Our target is a cyclic nucleotide-binding domain-containing protein from Desulfobacter postgatei.

Here is its sequence: MLTNLQDLHDFLSRVPLFSSVPADQIQVIAGLFKKEFYHKGDIICRQDEPGDCMYVIRSGTVSVFKEADGEKIFVTELKRGDFFGEISLLLKASRNSTIEASLDVALFWHVMESEKPGSNQVLQFL

And here is the starting minibinder: PSSSEEEREFLIAIIKSLIKEFLYLRALLRRAEDSDGDDSRIRYYRERYRAYGKVFDAIFSLLQ

Backbone model:
């Protein structure tokens, strides 16, 4: 079996989102990601809450819902290799959908900077 | 000195990848208009396409 970091690096190098990222930058990215597990039914992101991280699905599935006119509307399902949360992170904006684990799910997630002092100046630039 | 610089380079790389995803979504949505109008996956891709457009508009506004 690969180590956790090697497994993450190999996984990230194969997802379409990072297909144009050089291998040395994938290694930097892999070092920044944390692993998290959610059980079926868990809410990972809630619409209208602040978004400060993005997620990439390692295993399992999530359902995407939008709340409109007082109703919760199913949009689609995401699976291994899919990602979410990147738009809210980049725009420094609220989550535009609710993400719920539809099976037990393992995620890799990243906050652009790890801490307060080096705070996310690039996001503020955006 | 350069965790801020490394994060900037990371963000630039992500934005380049999102541009490629945006173009892919545009091509996918153009083909879907010809054959498939009510697929929930097509709706989701359309939403993402619009959202990426907003990301790029925000970046362009900051460069003015």
């Amino acid at each position: 079996m690969l180590t956790n970091l090697q497994d993450l690096h190999d996984f990230l190098s194969r997802v379409p989102l990072f297909s144009s990222v050089p291998a040395d930058q994938i290694q930097v990215i892999a070092g920044l990601f944390k692993k998290e597990f959610y059980h079926k039914g868990d809410i990972i992101c809630r619409q209208d809450e602040p978004g400060d991280c993005m997620y990439v699905i390692r295993s399992g599935t999530v359902s995407v819902f939008k709340e409109a006119d007082g109703e919760k509307i199913f949009v689609t399902e995401l699976k291994r290799g899919d990602f979410f949360g990147e738009i809210s992170l980049l725009l420094k904006a609220s989550r535009n959908s609710t993400i719920e684990a539809s099976l037990d799910v393992a995620l890799f997630w990243h906050v652009m900077e790890s801490e307060k002092p080096g705070s996310n100046q690039v996001l503020q630039f955006l | 000195p350069s965790s801020s610089e490394e994060e900037r380079e990371f963000l630039i790389a992500i934005i380049k990848s999102l541009i490629k995803e945006f173009l892919y979504l545009r091509a996918l949505l153009r083909r879907a208009e010809d054959s498939d109008g009510d697929d929930s996956r097509i709706r989701y891709y359309r939403e993402r396409y619009r959202a990426y457009g907003k990301v790029f508009d925000a970046i362009f506004s900051l460069l003015q």

Nothing is measured in a lab here: every structure and every outcome is a computational prediction.

## Variant 1: K20P and Y44R

We begin with two swaps in the binder, K20P and Y44R, and computed binding goes down. Originally, K20 hydrogen-bonds to target S20, while Y44 rests on target V64, V75, T76 and L78. The variant cannot be placed reliably. Proline may disrupt the first helix, and arginine may suit that largely nonpolar patch poorly, but we cannot separate the two. We keep the starting design.

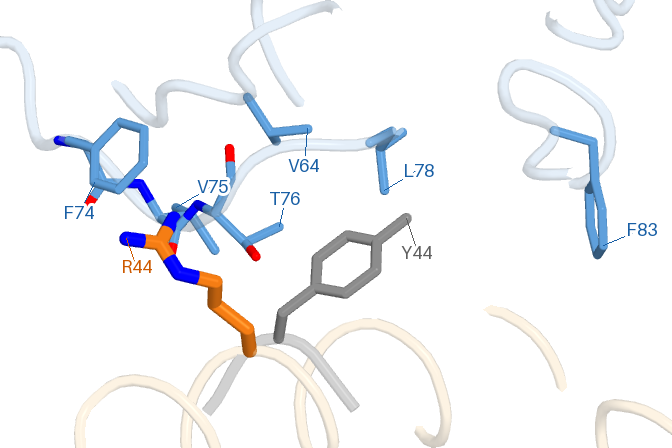
Y44R is overlaid on the earlier pose, old side chain gray and new orange, with target V64, F74, V75, T76, L78 and F83 in blue. Throughout, dashed lines are the polar contacts of just the one model drawn; the text counts only contacts that most of the models share.

## Variant 2: A58T

A58T, in the binder's second helix, is favored by the calculation. Alanine only grazes target L91, whereas threonine settles against it, so a little extra bulk probably helps. Elsewhere, binder S4 picks up target F125. This becomes the current lead.

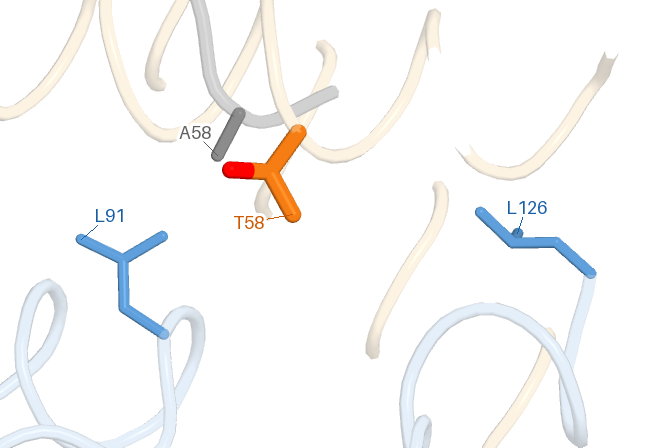
A58T is shown beside target L91 and L126.

## Variant 3: I14L and R41L

Now we add I14L and R41L, and the pair outperforms the current lead in silico. In the first helix, I14 touches target L17, F18 and M54; leucine keeps M54 and trades the others for target L90. Binder position 41 meets target T76 either way, and binder L11 gains target V122. A better nonpolar fit is plausible, though neither swap can take the credit alone. Both carry forward.

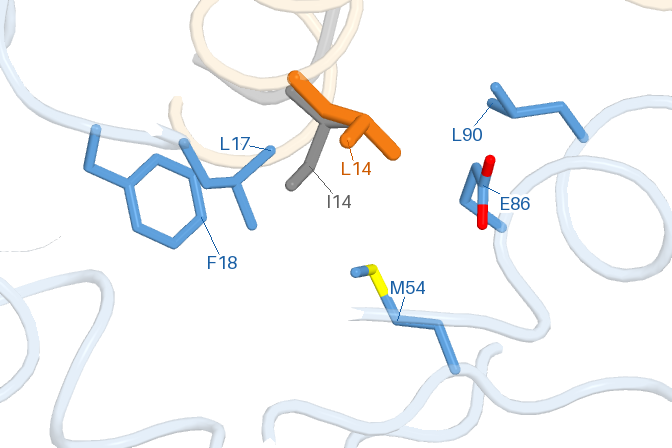
I14L appears among target L17, F18, M54, E86 and L90.

## Variant 4: S17G

With S17G, computed binding goes up. Notice that serine lies against target L17 and hydrogen-bonds to its backbone, while glycine hardly reaches it. But along the same helix, binder E6, F10 and L14 gain target L32, L89 and L17, respectively, even as some contacts elsewhere disappear. Glycine usually costs helix stability, yet here it may let the helix seat better. It joins the current lead.

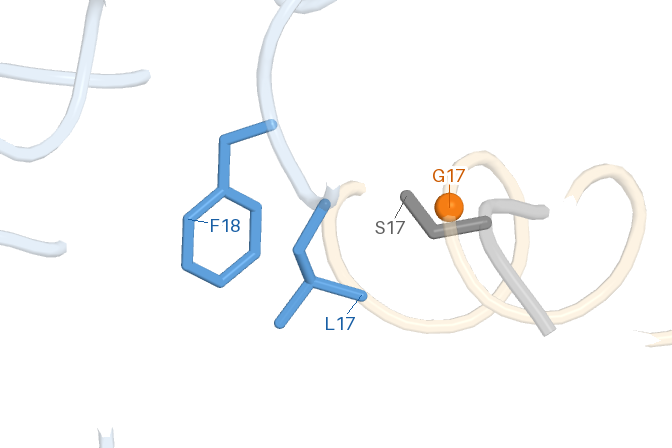
S17G is shown next to target L17 and F18.

## Variant 5: P1Y and F10G

P1Y together with F10G is strongly disfavored by the calculation. P1, at the binder's tip, touches target E113, while F10 nestles among target L32, F33, M54, L89, H110 and M112. No dependable arrangement emerges for the variant. Emptying that pocket is the likelier cause, although the pair doesn't isolate it. We keep neither swap.

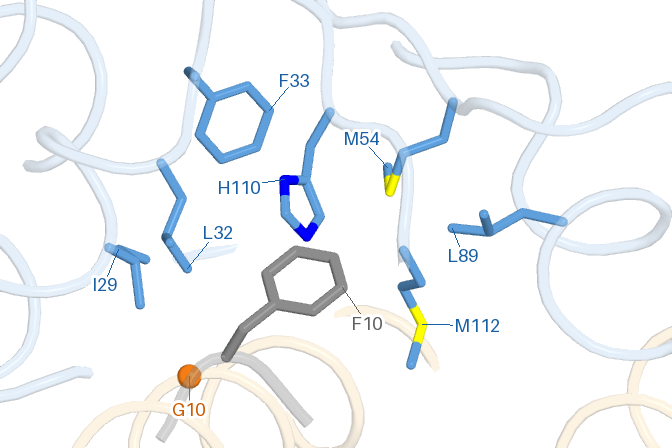
F10G is overlaid on the earlier pose, amid target I29, L32, F33, M54, L89, H110 and M112.

## Variant 6: F10K

F10K, on its own, underperforms badly in silico. We remove the ring from the pocket around target F33 and M54, and the binder's position becomes uncertain. Lysine is long, but presumably its charge is costly to bury among mostly nonpolar neighbors. F10 stays.

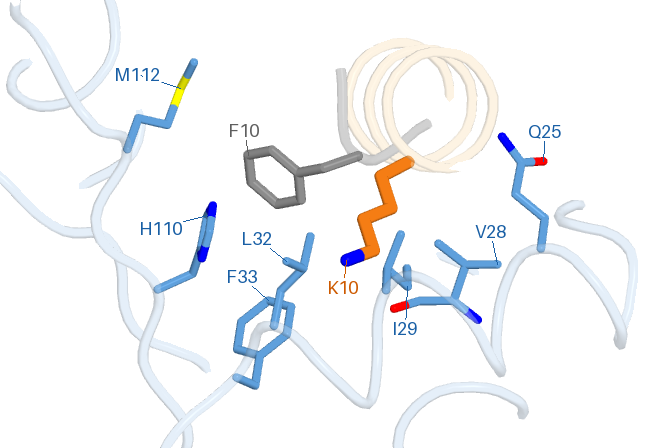
F10K is laid onto the earlier pose, near target I29, L32, F33, H110 and M112.

## Variant 7: Y44W

Y44W leaves computed binding about where it is. Tryptophan keeps tyrosine's contacts with target V64 and V75 and adds target T76, while binder E47 loses target N96. This strand surface seems to accept either aromatic ring, and the current lead keeps its tyrosine.

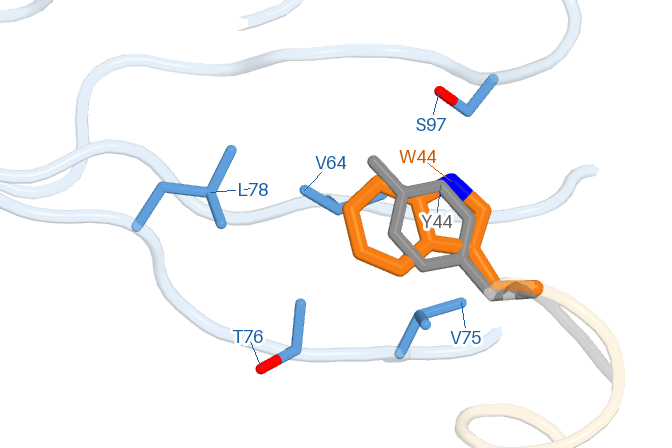
Y44W is shown with target V64, V75, T76, L78 and S97.

## Variant 8: S4R

The calculation is essentially indifferent to S4R. At this spot, early in the first helix, neither serine nor arginine holds a consistent contact with the target, which probably explains the result. We leave the swap behind.

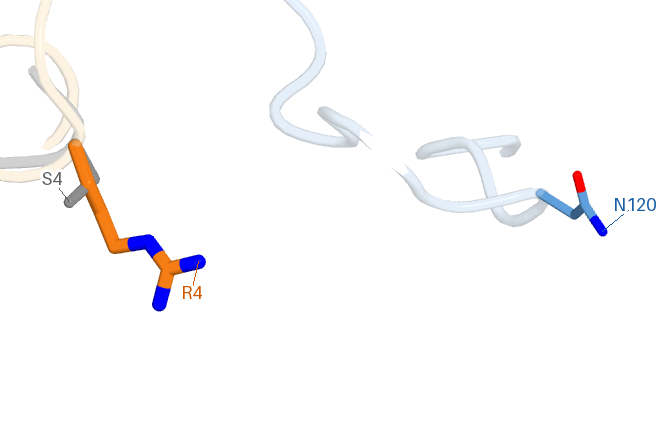
S4R appears with target N120.

## Variant 9: S3R

One residue earlier, S3R performs much like the current lead in silico. Serine in this loop has no stable partner, whereas arginine hydrogen-bonds to the backbone of target E113. Binder S4 also bonds to that glutamate, but binder E7 now sits close to it, and the like charges may offset the gains. We don't adopt it.

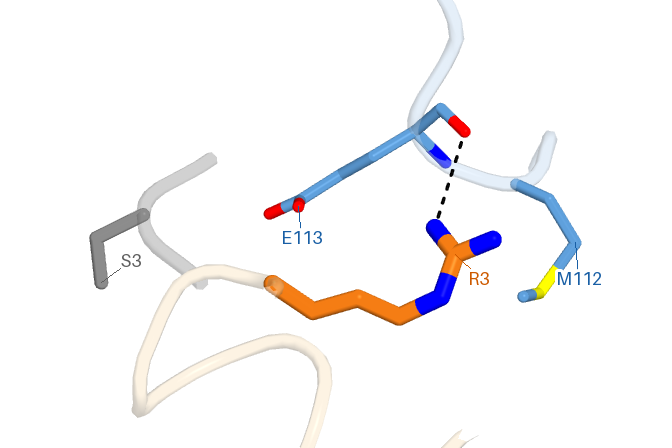
S3R is shown near target M112 and E113, with the old binder laid onto the new pose.

## Variant 10: S4R and E6K

Combine S4R with E6K, and computed binding hardly moves. This time the previously unengaged position 4 forms a salt bridge with target E115, bonds to the backbone of target Q124 and touches target F125. Binder position 6 meets target V28 and L32 with either charge. Losses elsewhere, including binder R48's salt bridge to target E86, may cancel the additions. The current lead stands.

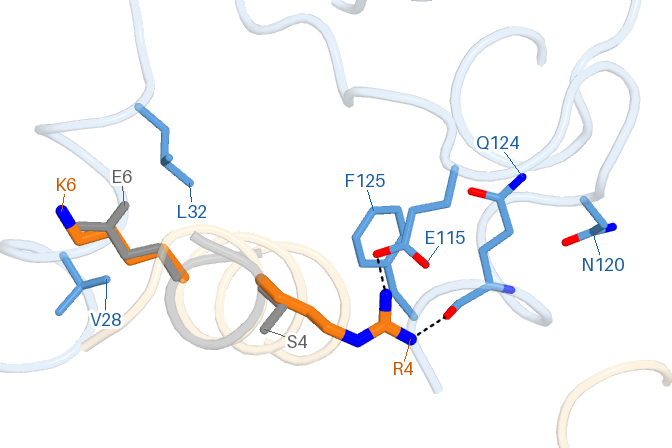
E6K and S4R appear with target V28, L32, E115, N120, Q124 and F125.

## Variant 11: E7Q and V55D

E7Q and V55D send computed binding sharply down. Glutamine preserves the hydrogen bond to target H110, while exchanging target M112 for F125. In the second helix, V55 lies against target I87, L90 and L91, and aspartate retains only L91. A charge on that greasy patch is the likelier problem, though the swaps come together. Both are dropped.

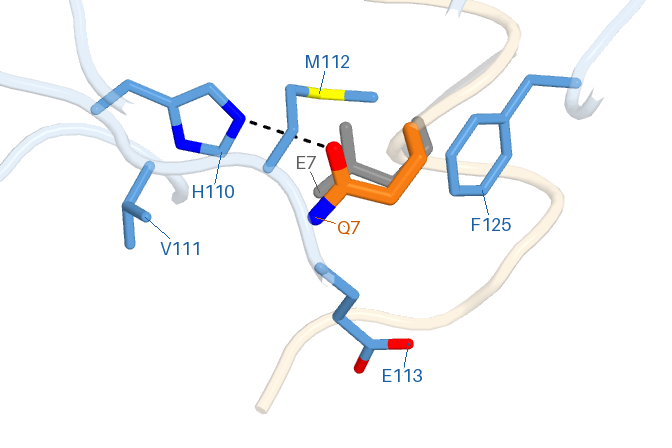
E7Q is shown with target H110, V111, M112, E113 and F125.

## Variant 12: F10M

The calculation heavily disfavors F10M. The binder shifts, and methionine meets target V21, Q25, I29 and V122 instead of phenylalanine's pocket. Binder E7 also loses its hydrogen bond to target H110. So being nonpolar is apparently not enough: the ring's size and flat shape seem to hold the helix in place. We retain F10.

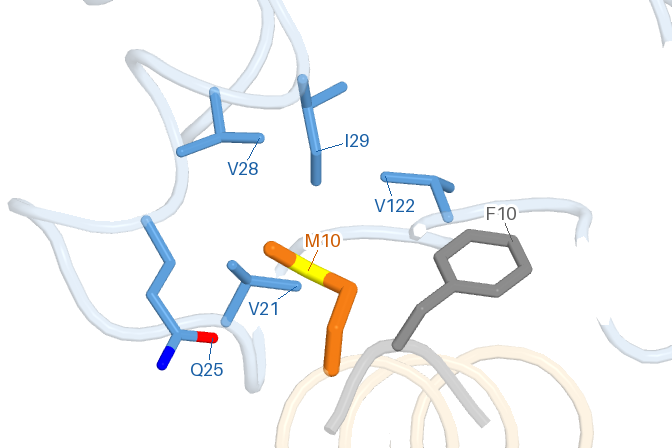
F10M appears among target V21, Q25, V28, I29 and V122, with the old binder laid onto the new pose.

## Variant 13: E9Q

E9Q comes out roughly level in silico. Glutamate hydrogen-bonds to target Q25 and leans on target V28, while glutamine only brushes them. A few second-helix contacts change too. The bond to Q25 looks dispensable, but the current lead is unchanged.

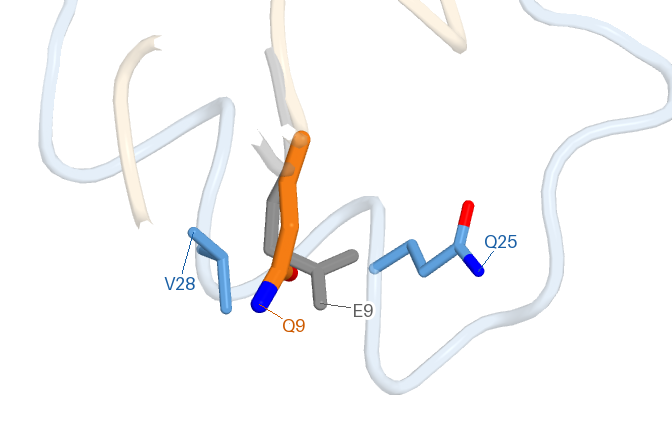
E9Q is shown beside target Q25 and V28.

## Variant 14: F10V and A13L

F10V paired with A13L underperforms by a wide margin in silico. Valine reaches only target I29 and L32, giving up most of the ring's pocket. Leucine keeps alanine's contacts with target V21 and I29 but trades target F18 for Q25. Binder E7, K20 and R48 lose polar contacts. Losing F10 could explain this, so we can't judge A13L separately. Neither carries forward.

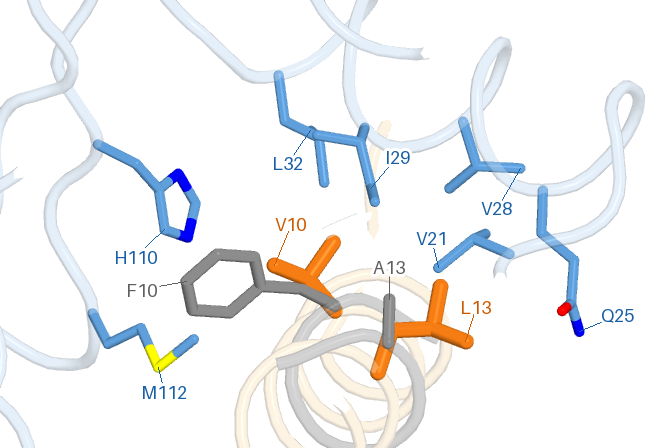
F10V and A13L appear with target V21, Q25, V28, I29, L32, H110 and M112.

## Variant 15: A13R and V55Y

With A13R and V55Y, computed binding falls steeply. Arginine keeps alanine's neighbors and adds a hydrogen bond to target Q25. Tyrosine gives up target I87 and reaches target P117, bonding to its backbone. Meanwhile, binder E7 loses its bond to target H110, and binder K20 its bonds to target P16 and S19. Extra bulk at either site may unsettle the fit, and we discard both swaps.

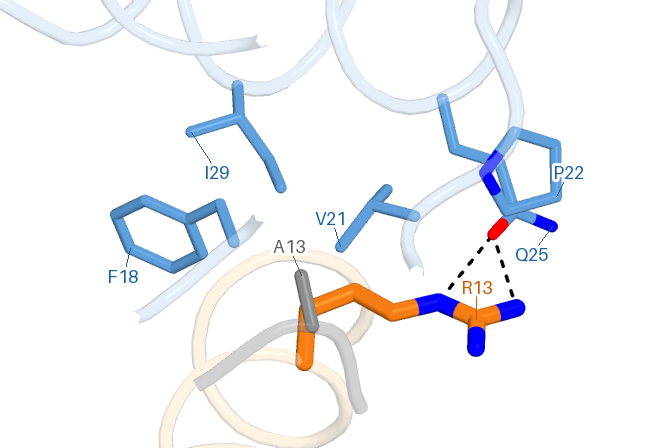
A13R is shown among target F18, V21, P22, Q25 and I29.

## Variant 16: S3A

S3A makes no appreciable difference to computed binding. Neither side chain engages the target consistently, so this loop position probably contributes little. We stay with serine.

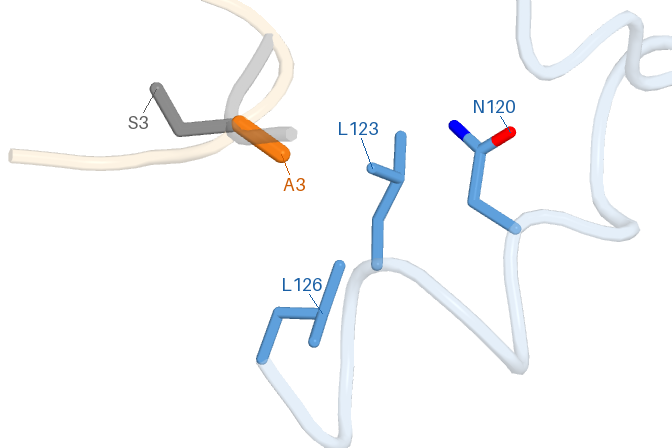
S3A appears with target N120, L123 and L126.

## Variant 17: G17A and K54R

G17A with K54R is disfavored by the calculation. Alanine makes fuller contact with target L17, but binder F10 loses target L89 and binder L14 loses target L17, both contacts that arrived with glycine. Arginine also loosens lysine's contact with target L91. This fits the idea that binder position 17 needs room, though K54R may share the blame. Neither is kept.

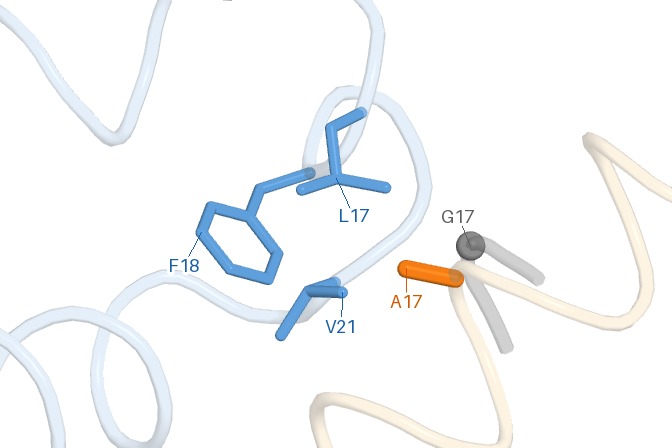
G17A is shown beside target L17, F18 and V21.

## What the predictions favor

The best design carries I14L, S17G, R41L and A58T, and it far outperforms the start in silico, with a confidently predicted interface.

Here is its sequence: PSSSEEEREFLIALIKGLIKEFLYLRALLRRAEDSDGDDSLIRYYRERYRAYGKVFDTIFSLLQ

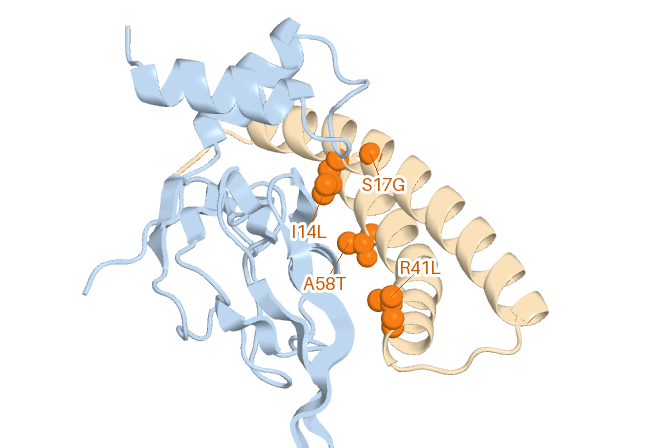
The whole final complex shows the target in pale blue, the binder in pale orange and the side chains changed from the start as orange spheres.

So what does this target want? The predictions favor two helices presenting a nonpolar face. On the first, keep phenylalanine at position 10, in the pocket around target L32, F33 and M54. Support it with a small A13, a nonpolar L14 against target M54 and L90, and glycine at 17. On the second, they favor an aromatic ring at 44 over target V64 and V75, and probably a compact nonpolar residue at 55 against target I87, L90 and L91. Threonine is preferred to alanine at 58.

Polar contacts surround that core in the model: binder E7 with target H110, binder K20 with target P16 and S19, binder E47 with target K66, and binder R48 and Y52 with target E86.

Extra contacts from binder positions 3 and 4 bring no net predicted gain. On the less certain evidence of paired swaps, be wary of proline at 20, arginine at 44, and charge or bulk at 13 and 55. Above all, the predictions argue against giving up the ring at position 10.